# Designing a minibinder against a YbaB/EbfC family protein from Bacillus

## The target surface under the binder

The target belongs to the YbaB/EbfC family of nucleoid-associated proteins, which bind DNA. The binder covers a largely greasy patch on the target's helices, formed by Phe6, Leu9, Val13, Phe14, Tyr16, Phe17, Val72, Ala76 and Leu83. Polar and charged groups lie among and around them: Arg10, Asn69, Gln73, Asp77 and His79 on helices, and Glu20, Glu39, Asn40 and Gln42 in loops. Phe41 adds an aromatic ring from a loop.

Target sequence: MNESRFEKLRSDVFSYFNNEEFEPIEVTEKELVTLTIDENFQVKNLSIQANTNSFDIYQLEKGLIVAFNKAVQKVADLHGKRLSETILKNRSN

The binder is a 78-residue minibinder.

Starting binder sequence: MSIKEEILEKLYNKLDRLKEAFKTADSKTKKKILPTIIFIKEAIEMILEEEDEEEGEEGEEIIEELEEEVEELEEEAQ

Backbone model:
């Protein structure tokens, strides 16, 4: 890689890590499960709606699986968007 | 810590997190994560190629390991 390409890649890396923080993403599934996940795929908070009416462990388990899968997809989309924005911005310059 | 070392640490940490997410993701999500994994890998390789000659052998081994690892991920995303 020549020096010009190194400088461009270095600029891309700095932009990727120095952009604004991503806010934790919140996912709620069927008013049973709310979780927040950060840009590193780490769950920051998990809240289960503990109504005294009816608690169904099978519905909770399904809700957790759906919520985690949605959260992971949203974080993956975030990274793809961030990468595209970083590359386009630096190439326009 | 130098700017290179600081950036390299961030790259390794992000790569680890992306690989963990990739491992359990469905096929569609794997394909969304893969471009960022490749970007992070290329950034690590660039920094390692800039190292002094004395450190170059360790950098080459790391680069070979990264390339093999990403090739496996690319196959999994197909």

Its first helix set Ile7 against the target's Phe14, Leu11 against Val13, and Leu18 against Phe41 and His79. On its second helix, Phe39 met Tyr16 and Leu83, while Lys32 paired with Asp77. The structures described here, and every shift in binding, come from a computational model; none was observed in an experiment. All swaps are in the binder.

## Helix 1 against Phe14, Phe17 and Phe41

The first design combined Ile7Leu + Leu11Val + Ile40Tyr. It is expected to enhance affinity greatly, and it became the current lead. Ile7 had touched the target's Phe14; Leu7 reached both Phe14 and Phe17. Position 11 moved from Val13 to Phe17, and Tyr40, replacing an isoleucine that only grazed Phe17, lay against Tyr16 and Phe17 and hydrogen-bonded to Tyr16. The likely gain is fuller contact with the target's aromatic rings, though the three swaps cannot be separated.

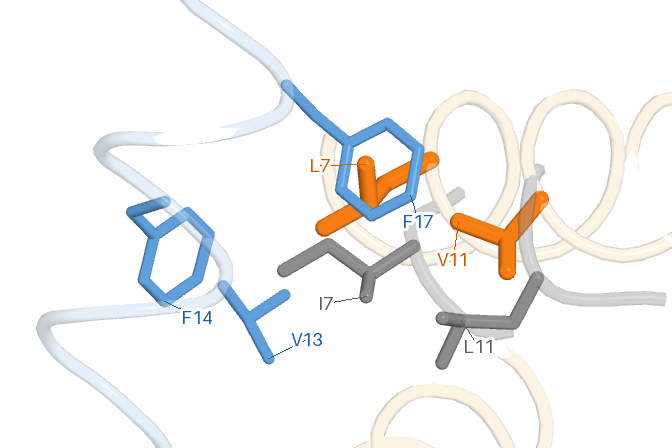
Close-up of Ile7Leu and Leu11Val, with the old side chains in gray, the new ones in orange, and the target's Val13, Phe14 and Phe17 in blue. These views use one predicted model apiece and draw its polar contacts as dashes; some don't hold up in repeat predictions, and the text doesn't count them.

Next came Leu18Ala + Asp26Glu. Predicted binding is stronger, so this pair was carried forward as the new lead. Leu18 had rested on the target's Phe41 and His79, whereas Ala18 made only light contact with Phe41. In the loop between the helices, Asp26 had no lasting contact, but Glu26 hydrogen-bonded to Asn69, and nearby Thr29 now met Val72 and Gln73. The new polar contact may outweigh the lost greasy one, or the smaller residue may simply fit better; the pair leaves this open.

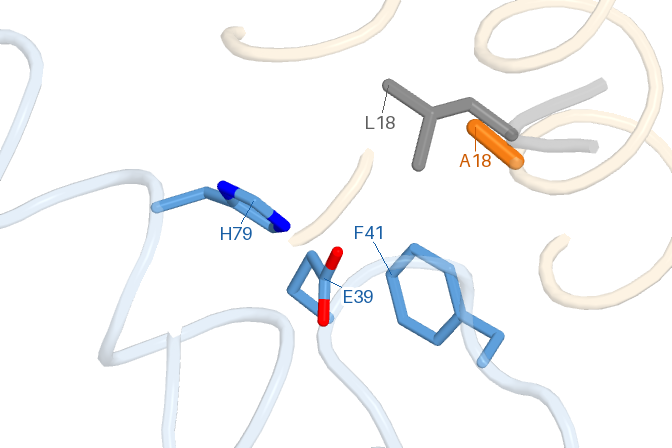
Close-up of Leu18Ala with the target's Glu39, Phe41 and His79.

## Helix 2 from Asp77 to Leu83

Lys32Trp + Glu42Gln followed. The pair is predicted to be very harmful, and the lead was kept. Lys32 had touched the target's Gln73 and formed a salt bridge with Asp77; Trp32 still lay against both but could not pair its charge with Asp77. Gln42 lost the contact that Glu42 had made with Leu9. The missing positive charge beside Asp77 is a plausible part of the cost.

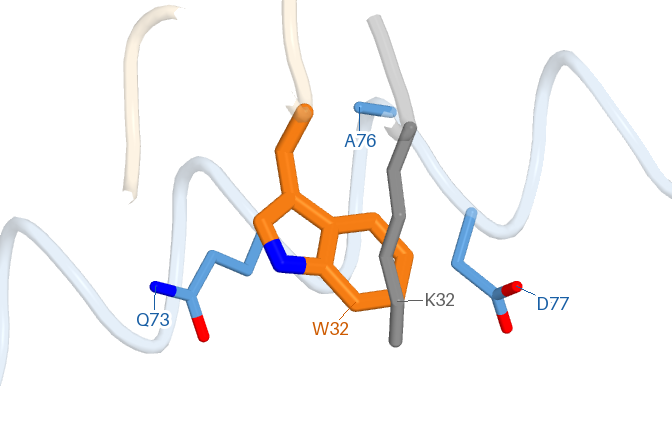
Close-up of Lys32Trp with the target's Gln73, Ala76 and Asp77.

Another design joined Ile33Arg + Phe39Glu. Computed binding goes down sharply, so neither swap was retained. Ile33 had sat on the target's Phe41, and Phe39 had filled a broad greasy area lined by Val13, Tyr16, Phe17 and Leu83, also touching Asp12. The model could not place the altered binder reliably, so no new contacts can be read. Putting two charged side chains where greasy ones had been probably undermined this region.

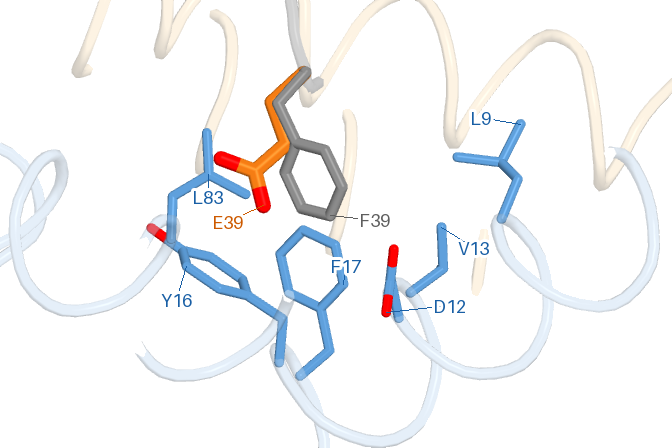
Close-up of Phe39Glu, with the variant laid onto the earlier design's pose, and the target's Leu9, Asp12, Val13, Tyr16, Phe17 and Leu83.

## Small residues and polar edges

Val11Leu + Ala18Leu + Ala21Leu enlarged three side chains on helix 1. The combination is expected to hurt badly, and the lead stood. Before the change, Val11 met the target's Phe17, Ala21 met Phe41, and Ala18 touched Phe41 lightly. Afterwards the model gave no dependable position for the binder. Too much bulk on this face is a reasonable suspicion, but no single leucine can be blamed.

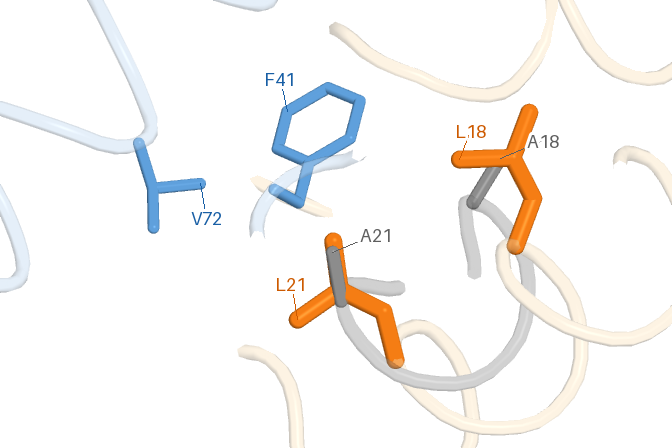
Close-up of Ala21Leu and Ala18Leu with the target's Phe41 and Val72.

The next design was Lys10Gln + Thr36Ser. It is predicted to be harmful, and the lead did not change. Lys10's side chain had hydrogen-bonded to the backbone of the target's Phe17; Gln10 merely lay against that residue. Thr36 had rested on His79, but the smaller Ser36 just brushed His79 and Gly80. Loss of the lysine's bond and the threonine's methyl group may both have contributed.

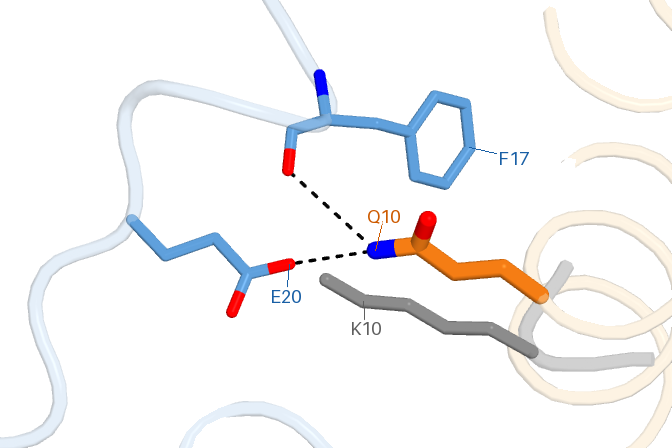
Close-up of Lys10Gln with the target's Phe17 and Glu20.

Arg17Leu + Lys28Arg + Glu50Gly touched both helices. Predicted binding is weaker, and the swaps were dropped. Leu17 kept Arg17's contacts with the target's Asn40 and Gln42, but as a greasy side chain beside polar ones. Lys28 had only skimmed Gln73, and Arg28 lost even that. Gly50 gave up Glu50's contact with Phe6 and its salt bridge with Arg10, the clearest loss of the three.

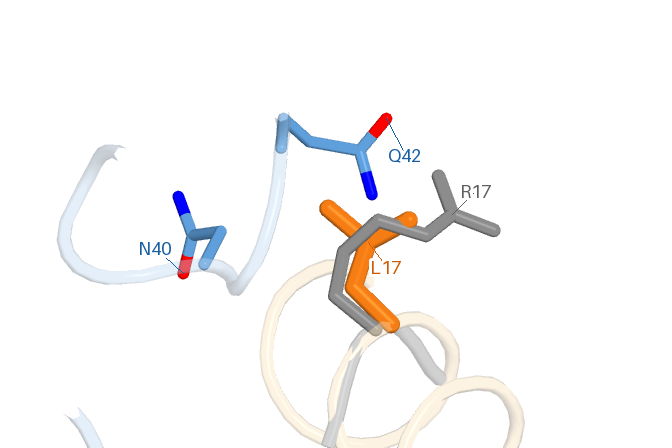
Close-up of Arg17Leu with the target's Asn40 and Gln42.

## The Leu83, Arg10 and Asn69 contacts

Lys14Arg + Lys28Glu + Phe39Tyr came next. This set is expected to reduce affinity greatly, and the lead was unchanged. Lys14 had touched the target's Phe17 and hydrogen-bonded to Asn40; Arg14 instead bonded to the backbone of Phe17 and lay near Glu39. The binder shifted, leaving Tyr39 against Gly80 and Leu83, without Phe39's contacts with Val13, Tyr16 and Phe17. Glu28 had no lasting contact. The added hydroxyl may suit this greasy area poorly, though the other swaps could share the blame.

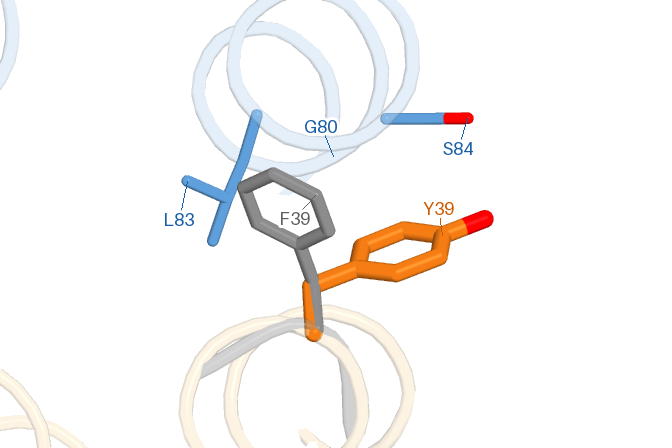
Close-up of Phe39Tyr, with the old binder laid onto the new pose, and the target's Gly80, Leu83 and Ser84.

Ala18Val + Ala21Asp + Glu50Pro was then tried. Computed binding goes down by a large margin, and none of it was adopted. Ala18 and Ala21 had both faced the target's Phe41, while Glu50 had touched Phe6 and paired with Arg10. No trustworthy placement emerged for the new version. Proline disfavors helices and cannot supply Glu50's charge, which may have contributed alongside the changes on helix 1.

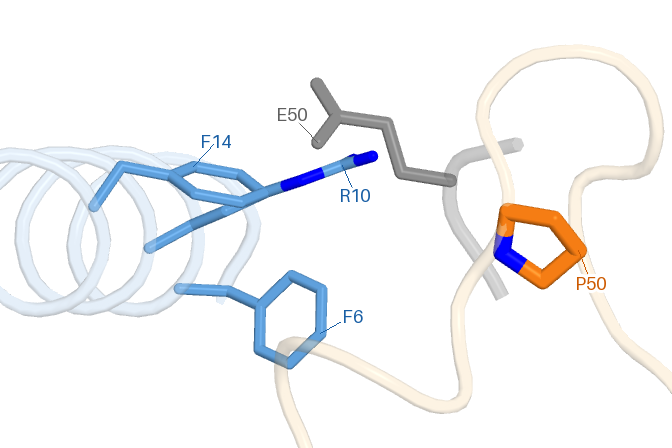
Close-up of Glu50Pro with the target's Phe6, Arg10 and Phe14.

Glu26Asp + Ile33Val + Thr36Val made three conservative changes. Together they are predicted to be harmless, with binding about the same, and the lead was retained. Asp26 still met the target's Asn69, now through a backbone hydrogen bond, and Val33 stayed on Phe41. Val36 kept His79 and added Phe41 and Ala76, while Phe39 and Ala43 lost Val13. Gains and losses may roughly have cancelled.

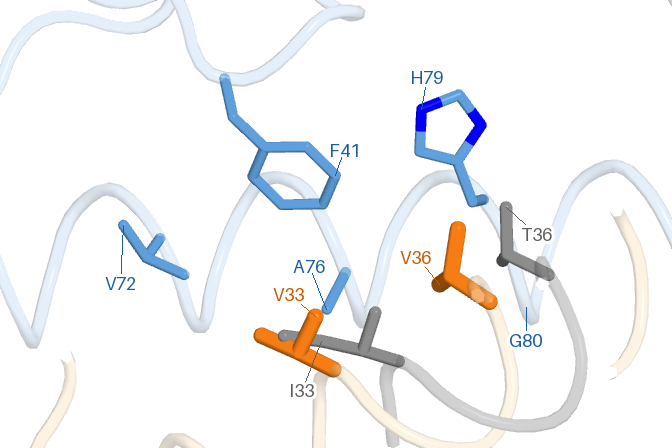
Close-up of Thr36Val and Ile33Val with the target's Phe41, Val72, Ala76, His79 and Gly80.

## The Asn40 loop and both ends of the helices

Lys14His + Arg17Leu + Glu26Gln changed three polar positions. The set is expected to hurt severely, so the lead carried on. His14 held on to the target's Phe17 and its hydrogen bond to Asn40. Leu17 kept Asn40 but lost Gln42, and Gln26 touched Asn69 without Glu26's hydrogen bond. These losses look modest for so large a predicted drop, and the contacts do not fully explain it.

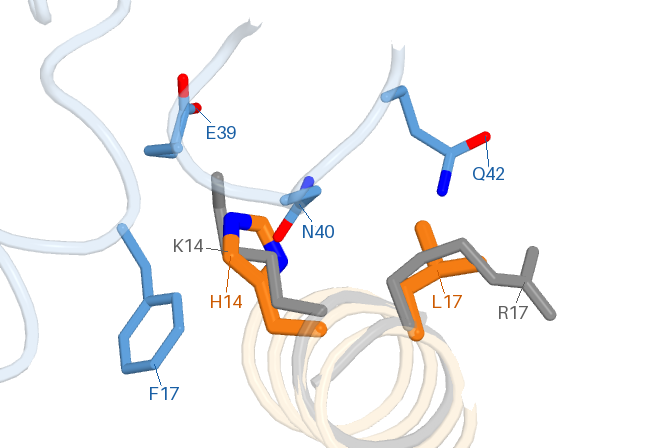
Close-up of Lys14His and Arg17Leu with the target's Phe17, Glu39, Asn40 and Gln42.

Leu7Tyr + Pro35Ala + Glu42Gly was the following design. Predicted binding is much weaker, and the lead held. Leu7 had been lodged against the target's Phe14 and Phe17, but Tyr7 found no stable partner. Ala35 met Phe17, where Pro35 had skimmed Leu83, and Gly42 nearly lost Leu9. The whole binder sat differently, perhaps partly because the larger, more polar tyrosine did not fit leucine's place.

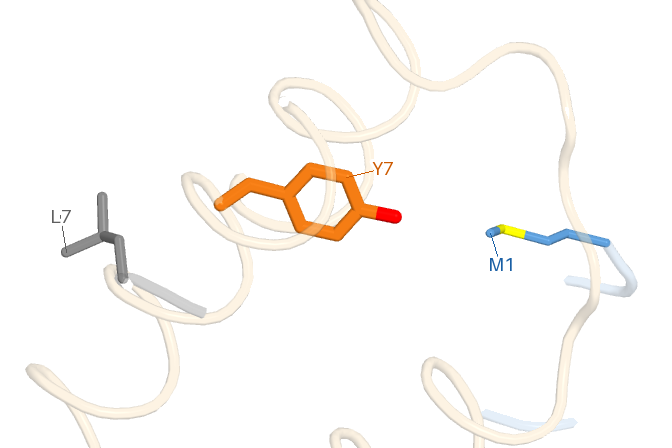
Close-up of Leu7Tyr, with the old binder laid onto the new pose, and the target's Met1.

Ala18Leu + Glu26Gln + Thr29Phe returned to the helix junction. It is predicted to be harmful, and the lead remained in place. Leu18 moved onto the target's His79, and Phe29 kept Val72 and Gln73 while adding Ala76. Gln26, however, lost Asn69, Lys14 lost its hydrogen bond to Asn40, and Lys32 no longer touched Asp77. Extra greasy contact apparently did not repay the lost polar ones.

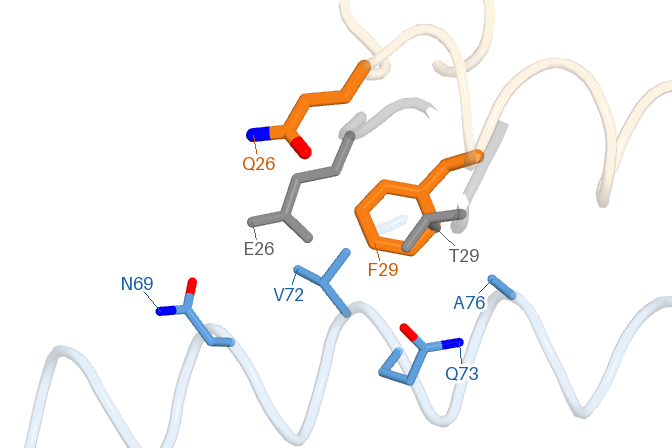
Close-up of Thr29Phe and Glu26Gln with the target's Asn69, Val72, Gln73 and Ala76.

Glu26Lys + Glu49Asp + Glu50Tyr altered three acidic residues. The trio is expected to reduce affinity, and it was set aside. Lys26 lost the hydrogen bond to the target's Asn69, and Asp49 lost a faint contact with Phe6. Tyr50 still lay on Phe6 but could not form Glu50's salt bridge with Arg10. That lost charge pairing is a likely contributor.

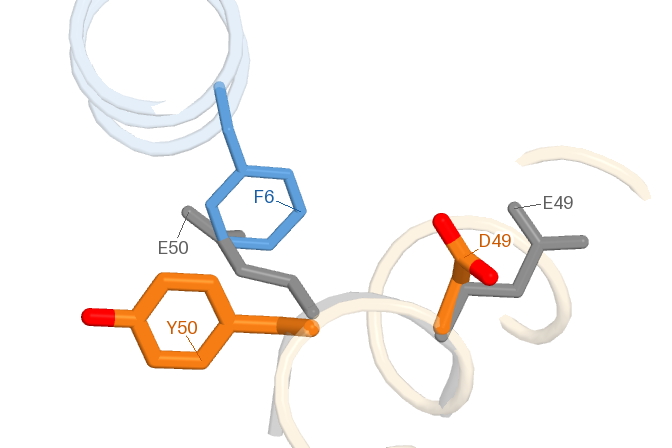
Close-up of Glu50Tyr and Glu49Asp, with the old binder laid onto the new pose, and the target's Phe6.

Ala21Ser + Glu42Gln + Glu50Gln made small changes in size. Even so, computed binding goes down steeply, and the lead stayed as it was. Ser21 kept the target's Phe41 and gained hydrogen bonds to its backbone and to Gln42. Gln42 lost Leu9, while Gln50 touched Arg10 and Phe14 without a salt bridge. Removing the negative charge near Arg10 may have cost more than the serine's new bonds returned.

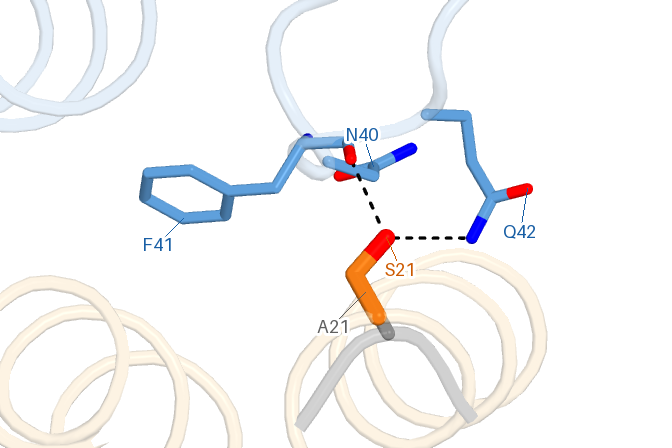
Close-up of Ala21Ser, with the old binder laid onto the new pose, and the target's Asn40, Phe41 and Gln42.

## Phe41 and the outlying positions

Glu5Met + Ile33Val + Glu55Tyr mixed one interface position with two outside it. The combination is predicted to be helpful, and it replaced the current lead. Val33 stayed on the target's Phe41, as Ile33 had, while residues 5 and 55 had no lasting target contact before or after. Lys4 gained Phe14, Thr24 gained Phe68, and Glu26 now bonded to Asn69 through its backbone. The contacts do not show which swap mattered.

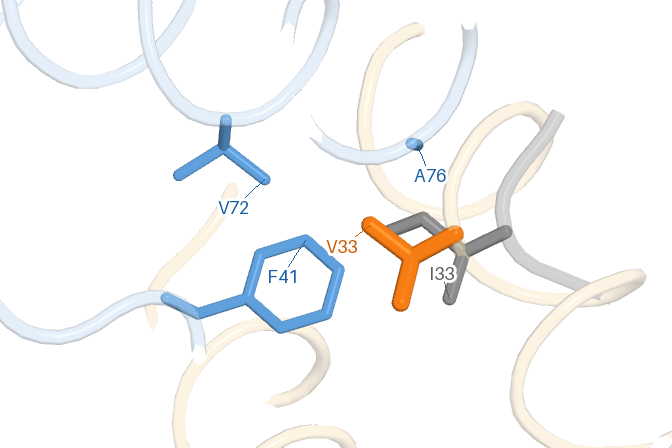
Close-up of Ile33Val with the target's Phe41, Val72 and Ala76.

Val11Arg + Ala18Asn put polar side chains on helix 1. The pair is expected to be very harmful, and the new lead was kept. Val11 had rested on the target's Phe17 and Ala18 on Phe41. The model found no reliable arrangement for the variant. A charged arginine and a polar asparagine are poor matches for those aromatic rings, a plausible reason for the drop.

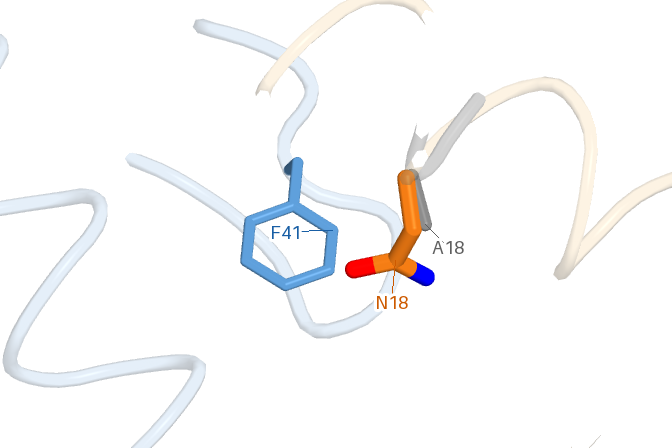
Close-up of Ala18Asn, with the variant laid onto the earlier design's pose, and the target's Phe41.

Ala21Trp + Glu26Ser + Tyr40Gln was tested on the same lead. Predicted binding is far weaker, and the lead survived intact. Ala21 had met the target's Phe41, Glu26 had met Asn69, and Tyr40 had met Phe17. Again the binder's position was left unresolved. A very large side chain at 21 and the loss of an aromatic one at 40 could each have done harm.

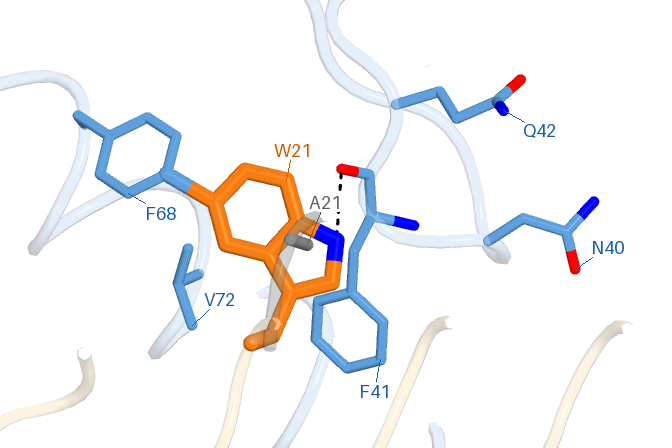
Close-up of Ala21Trp with the target's Asn40, Phe41, Gln42, Phe68 and Val72.

The overall best is therefore the lead set by Glu5Met + Ile33Val + Glu55Tyr, built on the two earlier improvements. Its predicted binding is far stronger than the starting binder's.

Final binder sequence: MSIKMELLEKVYNKLDRAKEAFKTAESKTKKKVLPTIIFYKEAIEMILEEEDEEYGEEGEEIIEELEEEVEELEEEAQ

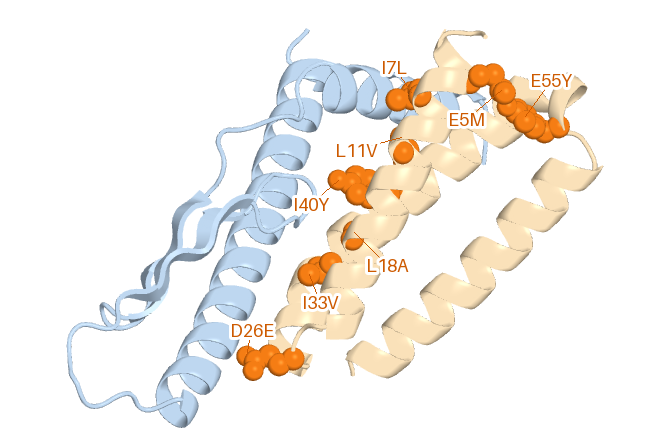
The whole final complex, with the target in pale blue, the binder in pale orange, and side chains that differ from the start as orange spheres.

## What this target wants from a binder

Every design changed several residues, so these lessons are what the predictions favor, not isolated effects. The greasy core calls for Leu7 on the target's Phe14 and Phe17, Val11 and Tyr40 on Phe17, and Phe39 among Val13, Tyr16, Phe17 and Leu83. At 39, both glutamate and tyrosine appeared in much weaker predicted designs. Facing Phe41, position 33 accepts isoleucine or valine, while 18 and 21 favor alanine: larger or more polar replacements there came only in designs that lost predicted binding.

Around this core, charge seems to matter. The predictions favor lysine at 10, 14 and 32, near Phe17's backbone, Asn40 and Asp77 respectively, and arginine at 17 beside Asn40 and Gln42. Glu50 suits Arg10; every replacement tried there accompanied a predicted loss. Glu42 is also worth keeping, though its contact with Leu9 does not explain why. At 26, glutamate or aspartate can serve Asn69, and at 36, threonine or valine is tolerated.

The predictions advise against charge in the greasy core, extra bulk at 18 and 21, and giving up the charged partners of Arg10 and Asp77. More contact, or even a new hydrogen bond, did not guarantee a better prediction.